# Antibody interface with bacterial ribosomal protein bL21

Target, large ribosomal subunit protein bL21: MYAIIETGGKQLKVEEGQSIYVEKVDAADGENVTFDKVLVVGGDETKVGAPYVDGATVTASVDKQGRQQKITVFKYKPKKNYKRKQGHRQPYTKLTVDKINA

Starting antibody Fv: VH: EVQLVQSGAEVKKPGESLKISCKGSGYTLTSVQVGWVRQMPGKGLEWMGYIMLSNSNARYSEKFKVQVTISADKSISTAYLQWSSLKASDTAMYYCARPGGGWSPTLALHVWGQGTLVTVSS VL: DIVMTQTPLSLSVTPGQPASISCRSSQSLVDSKGYTFLHWYLQKPGQSPQLLIYEASKRASGVPDRFSGSGSGTDFTLKISRVEAEDVGVYYCMQDARLPYTFGQGTKVEIK

Structure prediction before any mutation:
């Protein structure tokens, strides 16, 4: 059984026991997190939401909070012949998918 | 309908190894977790950890992380709890338990095994 | 670790009278979606634990309606409206809001 959830404006296919990386969720390490925006629950029978499967949730627990590897962004400033590097690290939350509730 | 059947009682000496089992019936355990709970003689319940049968991913209470290994064989819907070297302090009743199916996002333990008594004495 | 504290630890009740057990957590057990990660179990003498109440207030299948749960945040109560002989045993609250999951110390209920 799998689910497709929406979090951080993105869709993600998840299965029980899977480690997933999502847009930062405000939760402590080891804290349970419930995803209630479930687009699809798939398995022997597939349920497709319009847009969400009514009543379906996914339970996960936080493994850690972190930031992605620094992304180098080149921007050209109004000054001639000047290049500037900007580092940007996207916050993420690593989760273990504990249970698909459908 | 759904049952968890645990292996029988064990009498062991310190330093011996042991592997006890928890077999599910009625439904496959491949899509759910199986937890282990310890109860020392005359004491309360202690959550030890759980395993996801689908991929053998296990999570432990820090207290038990180096004391036991939780494993699974999904082909026979069975979870295991094992010790490489038993201590007298491992004497306890050990339960396996699992969450129910359905809509609750909690991991409330709806199904419990009958328990396996492990006695470790010189 | 979330500490779960039950009071009282022992309770002696006349049959037919009400009983009340308190459970307090060191941290909130309610998530941002409003789900409550607090459960009650009964262990009758010589038996495995059995689920009574999940999500603070929902009765598990087959649990008589004399059992009720209430509370929010960090303070929770299990009530038995009229205690019967078969209600004897040790009652545990448990949280699964945050790893490691933890039980209260237990409340032993006896008939006097």

The site consists mostly of target strands. CDR-H2 meets target Glu16, Gly17, Asp63 and Asp98, CDR-H3 lies against target Thr59, Lys99 and Ala102, and the light chain follows the target from Asp29 to Asp36. Numbering is sequential along each chain.

All structures and binding calls here are predicted rather than measured. Each trial is compared with the working design, the best so far, and edits carry forward only where stated.

## The light-chain edge and the heavy-chain loops

In trial 1, with light-chain K33H, predicted binding goes down sharply. Lys33 rests against target Asp36 and forms a salt bridge with it, whereas the variant cannot be placed reliably on the target. Histidine is shorter and mostly uncharged, so it probably cannot maintain that pairing.

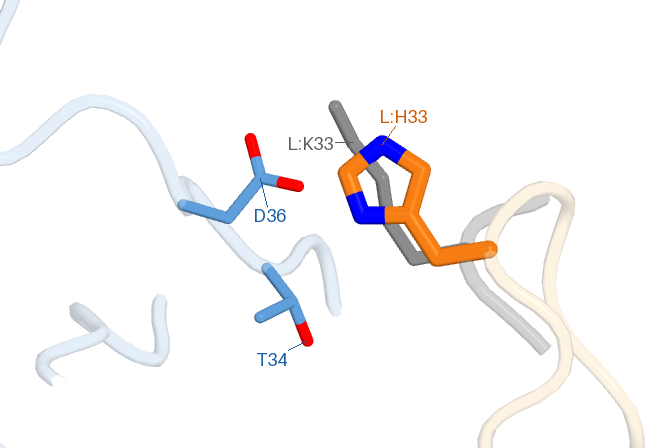
Light-chain K33H is overlaid on the earlier pose near target Thr34 and Asp36, with the old side chain gray, the new one orange and target residues blue. Only one of the repeated predictions is pictured each time, with dashes for its possible hydrogen bonds; a bond that most other predictions lack is treated as absent in the text.

Trial 2 is heavy-chain Y50M + light-chain Y101L, and the predicted call is far worse. The tyrosines hydrogen-bond to target Asp98 and Asn32, respectively, and no dependable pose emerges without them. Neither replacement has a hydroxyl to offer, though the paired edits leave each one's share unknown.

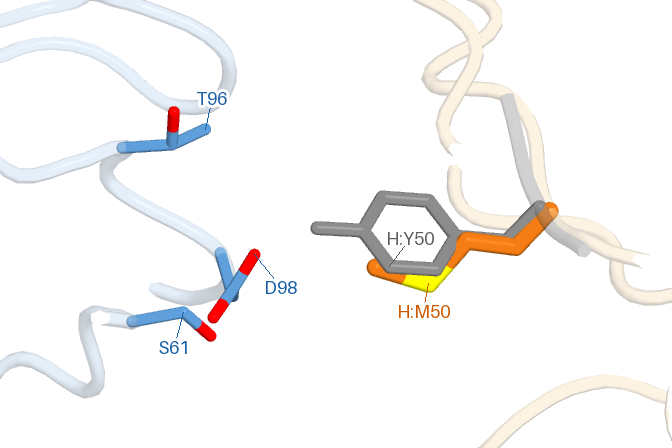
Heavy-chain Y50M is shown with target Ser61, Thr96 and Asp98.

The heavy-chain G102W + P105S variant of trial 3 is a drop, predicted to bind worse. Gly102 grazes the target's C-terminus, and the Pro105 backbone hydrogen-bonds to target Thr59. The variant's placement is uncertain, but replacing both a flexible glycine and a rigid proline could reshape CDR-H3.

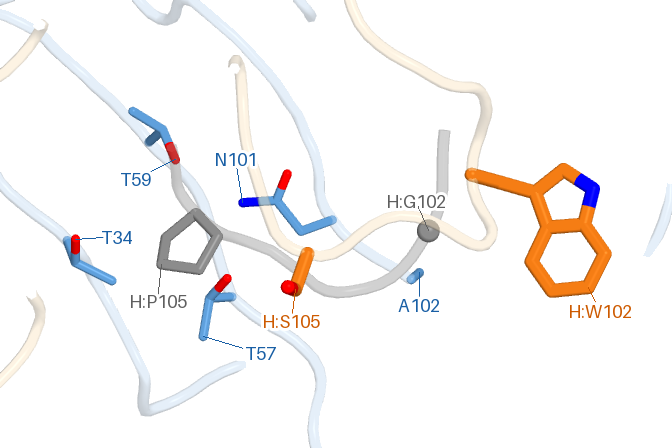
Heavy-chain G102W + P105S is overlaid on the earlier pose near target Thr59, Asn101 and Ala102.

## CDR-L3 and the target's Asp29 to Asn32 stretch

In trial 4, with light-chain A97R, predicted binding goes up sharply, and the variant becomes the working design. Alanine offers only a backbone-to-backbone hydrogen bond with target Asn32. Arginine keeps it, adds hydrogen bonds to that residue, and lies along target Glu31 in a salt bridge. A long, positive side chain appears well matched to this acidic stretch. Elsewhere, heavy-chain Arg59 gains a hydrogen bond to the backbone of target Val62.

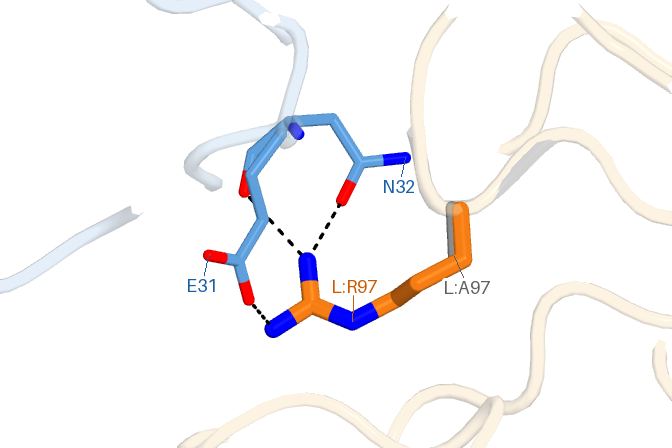
Light-chain A97R is shown with target Glu31 and Asn32.

Trial 5 is light-chain R98N, and the predicted call is worse. Asparagine retains the hydrogen bond to the backbone of target Asp29 and adds one to that of Glu31, but no longer covers target Gly30. Arginine's reach and charge may be worth more here than the added bond.

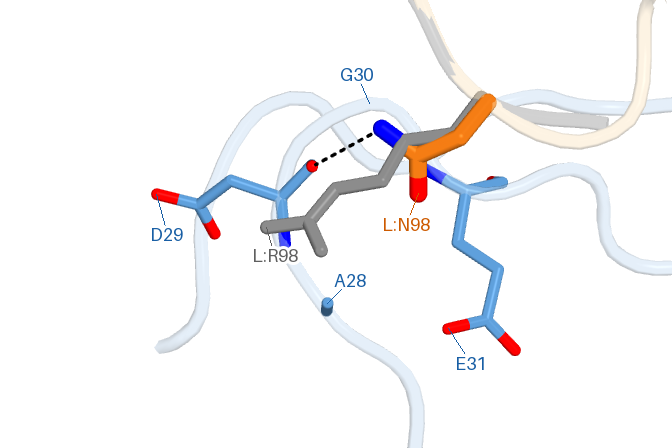
Light-chain R98N is shown with target Asp29, Gly30 and Glu31.

The heavy-chain G102Y + light-chain R97T variant of trial 6 is a drop, predicted to bind far worse. Threonine keeps only the backbone bond with target Asn32, giving up the salt bridge. Tyrosine loses the backbone bond that Gly102 makes with target Ala102 in the working design. The pose shifts, and contacts with target Glu16 and Gly55 also go. Either edit could be responsible.

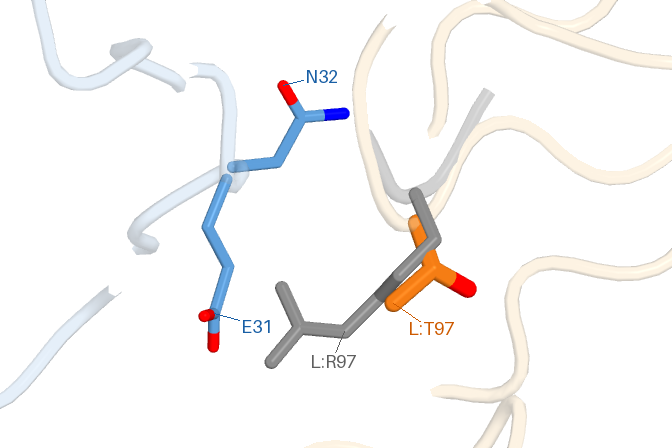
Light-chain R97T is shown with target Glu31 and Asn32.

## Contacts spanning both chains

In trial 7, with heavy-chain S54N + light-chain F37I, predicted binding falls steeply. Ser54 hydrogen-bonds to the backbone of target Glu16, and Phe37 lies against target Asn32. The variant has no trustworthy pose, so the cause is unclear, although branched isoleucine may substitute poorly for a flat ring.

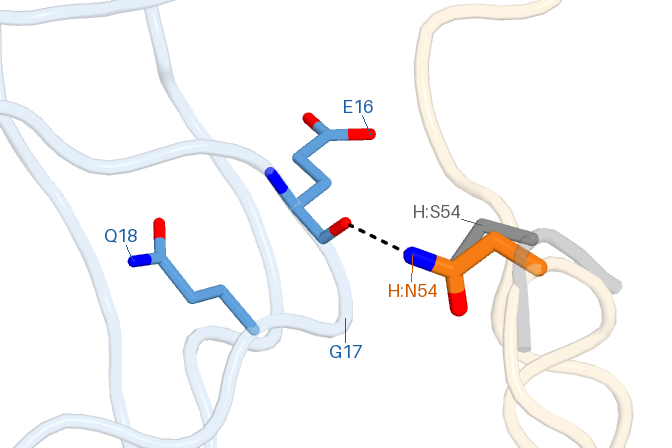
Heavy-chain S54N is shown with target Glu16, Gly17 and Gln18.

Trial 8 is heavy-chain S54Q + light-chain L99Y, and the predicted call is far worse. Besides changing the same serine, it replaces a leucine that sits against target Gly30 and shares a backbone hydrogen bond with it. Tyrosine may be too bulky for that close approach, but there is no reliable pose to confirm it.

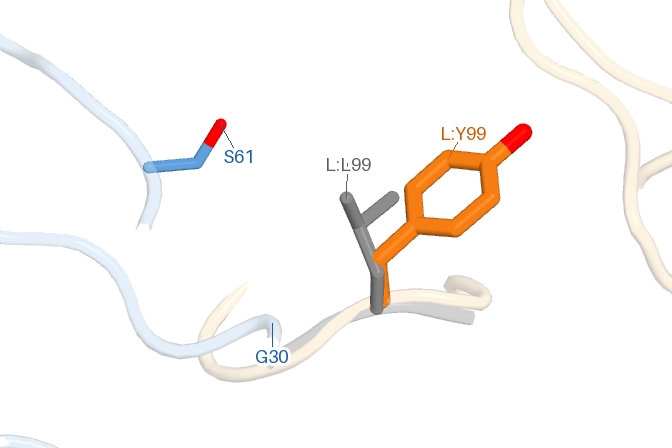
Light-chain L99Y is shown with target Gly30 and Ser61.

The heavy-chain W103S + light-chain F37T variant of trial 9 is a drop, expected to bind worse. Trp103 covers target Gly55, Ala56 and Ala102, a region that serine only skims. Thr37 makes no lasting contact where phenylalanine meets target Asn32. New contacts elsewhere apparently fail to offset the lost aromatic surface.

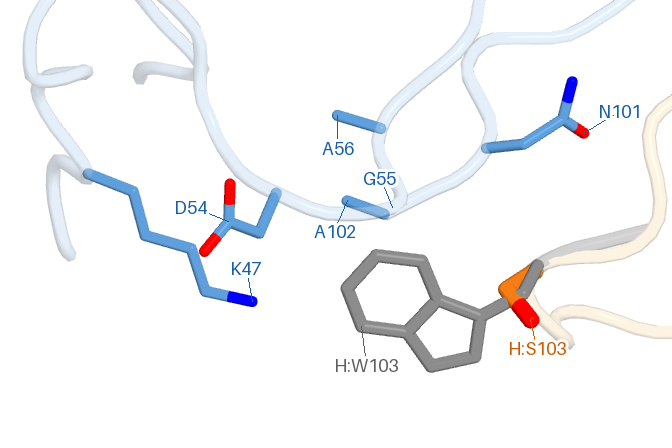
Heavy-chain W103S is shown with target Gly55, Ala56 and Ala102.

In trial 10, with heavy-chain Y50F + light-chain L99V, predicted binding goes down. Valine preserves leucine's contacts with target Gly30, while phenylalanine loses the hydrogen bond to target Asp98 and hardly reaches it. The missing hydroxyl is the likelier cause, although Y50F is not tested alone.

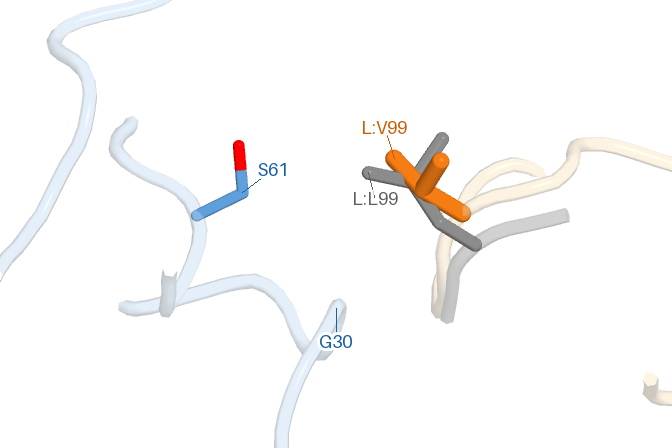
Light-chain L99V is shown with target Gly30 and Ser61.

Trial 11 is heavy-chain S104N + light-chain R97F, and the predicted call is far worse. The antibody adopts a different pose. The backbone at heavy-chain 104 bonds to target Lys64 instead of Lys99, and light-chain 97 leaves target Glu31 and Asn32 for Gln18 and Ser19. Losing the salt bridge may help dislodge the original arrangement.

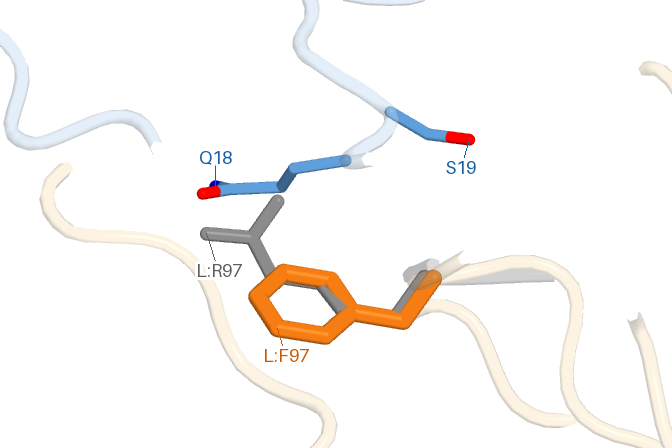
Light-chain R97F is shown near target Gln18 and Ser19, with the earlier binder overlaid on the new pose.

## CDR-H3 and the CDR1 loops

The heavy-chain V32N + W103N variant of trial 12 is a keeper, predicted to bind better, and both edits enter the working design. Val32 only brushes target Glu16, whereas Asn32 hydrogen-bonds to it through its own backbone. Asn103 gives up tryptophan's packing, and the heavy-chain Gly100 backbone gains a bond to target Lys99. The large ring thus seems dispensable, though neither edit can take sole credit.

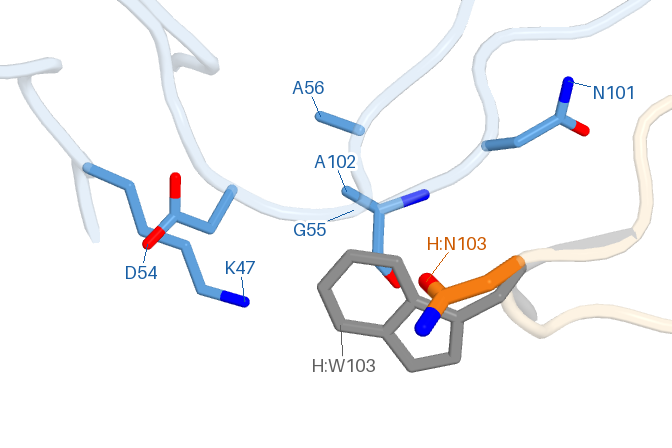
Heavy-chain W103N is shown with target Gly55, Ala56 and Ala102.

In trial 13, with heavy-chain S104K, predicted binding goes down sharply. The backbone bond to target Lys99 disappears, as does the bond from neighbouring heavy-chain Pro105 to target Thr59. Since the asparagine variant also fares badly, the loop may need a small residue here. Repulsion from target Lys99 could add to lysine's cost.

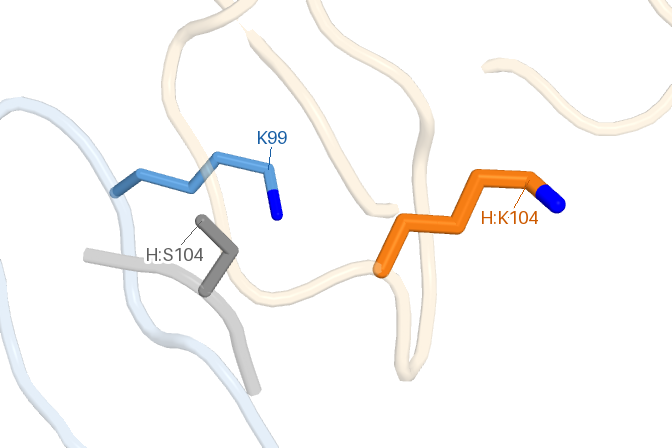
Heavy-chain S104K is shown near target Lys99, with the earlier binder overlaid on the new pose.

Trial 14 is heavy-chain P105G + light-chain K33F, and the predicted call is far worse. Glycine loses the bond to target Thr59, and heavy-chain Ser104 loses its bond to target Lys99. Phenylalanine trades the salt bridge with target Asp36 for contact with target Val25, Val33 and Phe35. A looser loop and a missing charge are both plausible causes, consistent with trials 3 and 1.

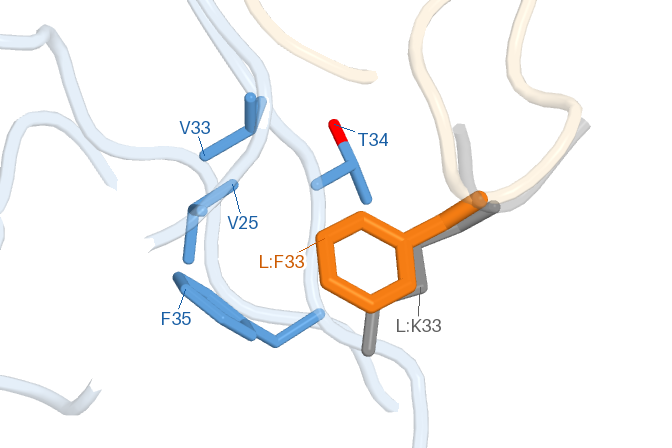
Light-chain K33F is shown near target Val25, Val33 and Phe35, with the earlier binder overlaid on the new pose.

## Around CDR-H2 and the interface margins

The heavy-chain M52H + N103V variant of trial 15 is a keeper, predicted to bind better, and becomes the working design. Histidine keeps methionine's contact with target Gly17 and also rests on target Asp98, forming a hydrogen bond that methionine's side chain cannot donate. Valine settles against target Ala102, which asparagine only grazes. Both the polar bond and the compact nonpolar contact may contribute.

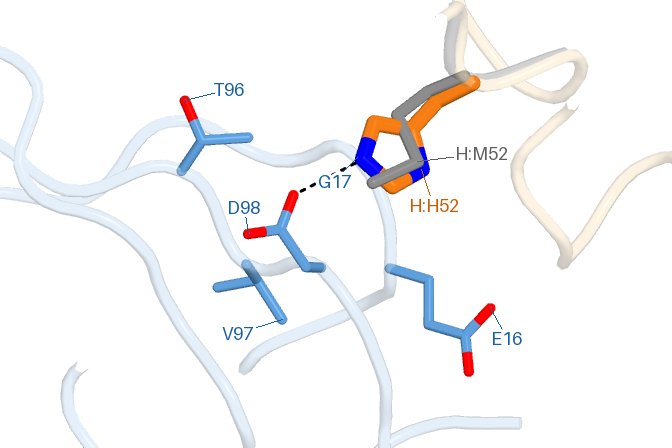
Heavy-chain M52H is shown with target Gly17 and Asp98.

In trial 16, with heavy-chain H52A + S54Q, predicted binding stays about level, and the working design stands. Alanine loses histidine's hold on target Gly17 and Asp98, and glutamine loses the bond to target Glu16. Heavy-chain Arg59 gains a salt bridge with target Asp98, and heavy-chain Asn57 leans on target Gly17, which may compensate. Tolerance of S54Q here hints that light-chain L99Y is the larger problem in trial 8.

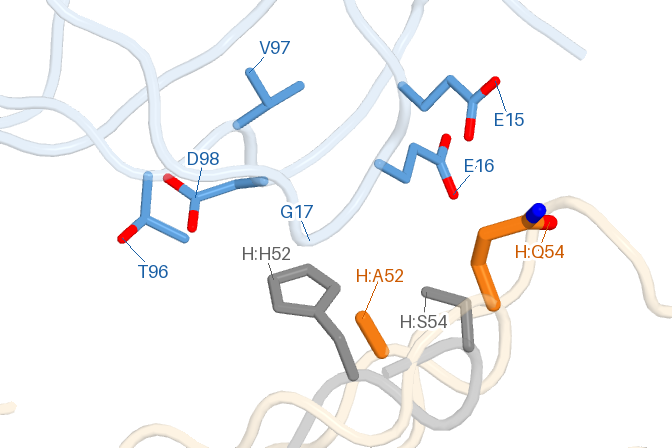
Heavy-chain H52A + S54Q is shown with target Glu16, Gly17 and Asp98.

Trial 17 is light-chain Y35F, and the predicted call is no real difference, so tyrosine stays. Both rings lie against target Thr34, and phenylalanine also reaches target Thr57. The hydroxyl seems to add little at this position.

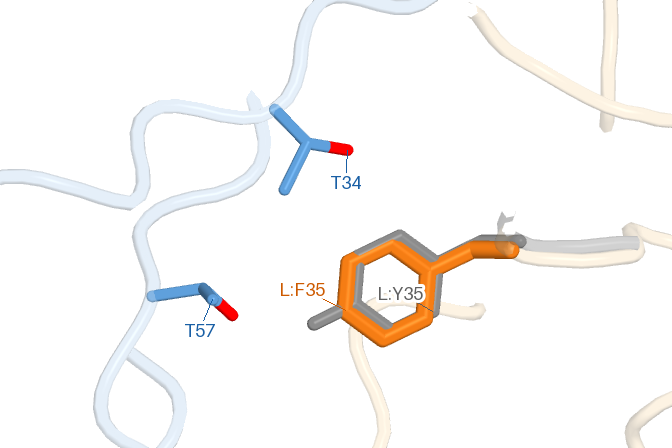
Light-chain Y35F is shown with target Thr34 and Thr57.

## The whole interface

The best design comes from trial 15 and carries heavy-chain V32N + M52H + W103V and light-chain A97R. Its interface is modelled with confidence, and it is predicted to bind far better than the start.

Final design: VH: EVQLVQSGAEVKKPGESLKISCKGSGYTLTSNQVGWVRQMPGKGLEWMGYIHLSNSNARYSEKFKVQVTISADKSISTAYLQWSSLKASDTAMYYCARPGGGVSPTLALHVWGQGTLVTVSS VL: DIVMTQTPLSLSVTPGQPASISCRSSQSLVDSKGYTFLHWYLQKPGQSPQLLIYEASKRASGVPDRFSGSGSGTDFTLKISRVEAEDVGVYYCMQDRRLPYTFGQGTKVEIK

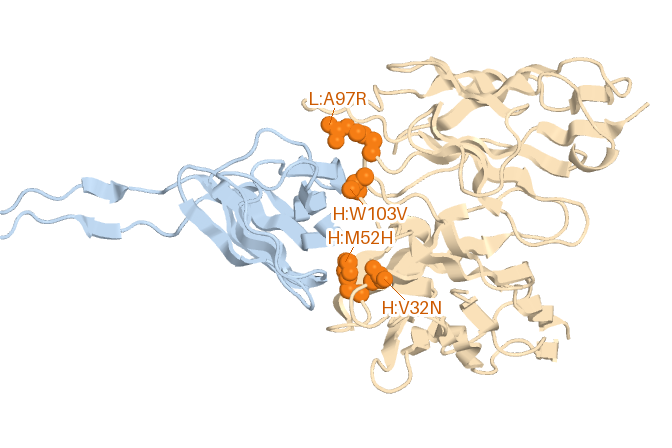
The final complex shows the target in pale blue and the binder in pale orange, with side chains that differ from the start as orange spheres.

On the light chain, the predictions favor long, positive side chains along the target's acidic stretch: Arg97 at target Glu31, Arg98 near target Asp29 and Lys33 at target Asp36. They also support keeping light-chain Phe37 and Leu99, though only from paired edits, and accept either tyrosine or phenylalanine at light-chain 35.

On the heavy chain, they favor hydrogen-bond donors facing target Asp98, with Tyr50 apparently harder to replace than His52. CDR-H3 binds largely through its backbone and fares best with Gly102, Ser104 and Pro105 intact. A compact valine suffices at heavy-chain 103, and heavy-chain Asn32 belongs to a favorable pair of edits. The changes to avoid are removing the light-chain positive charges, adding bulk at heavy-chain 102 or 104, and replacing the proline at heavy-chain 105.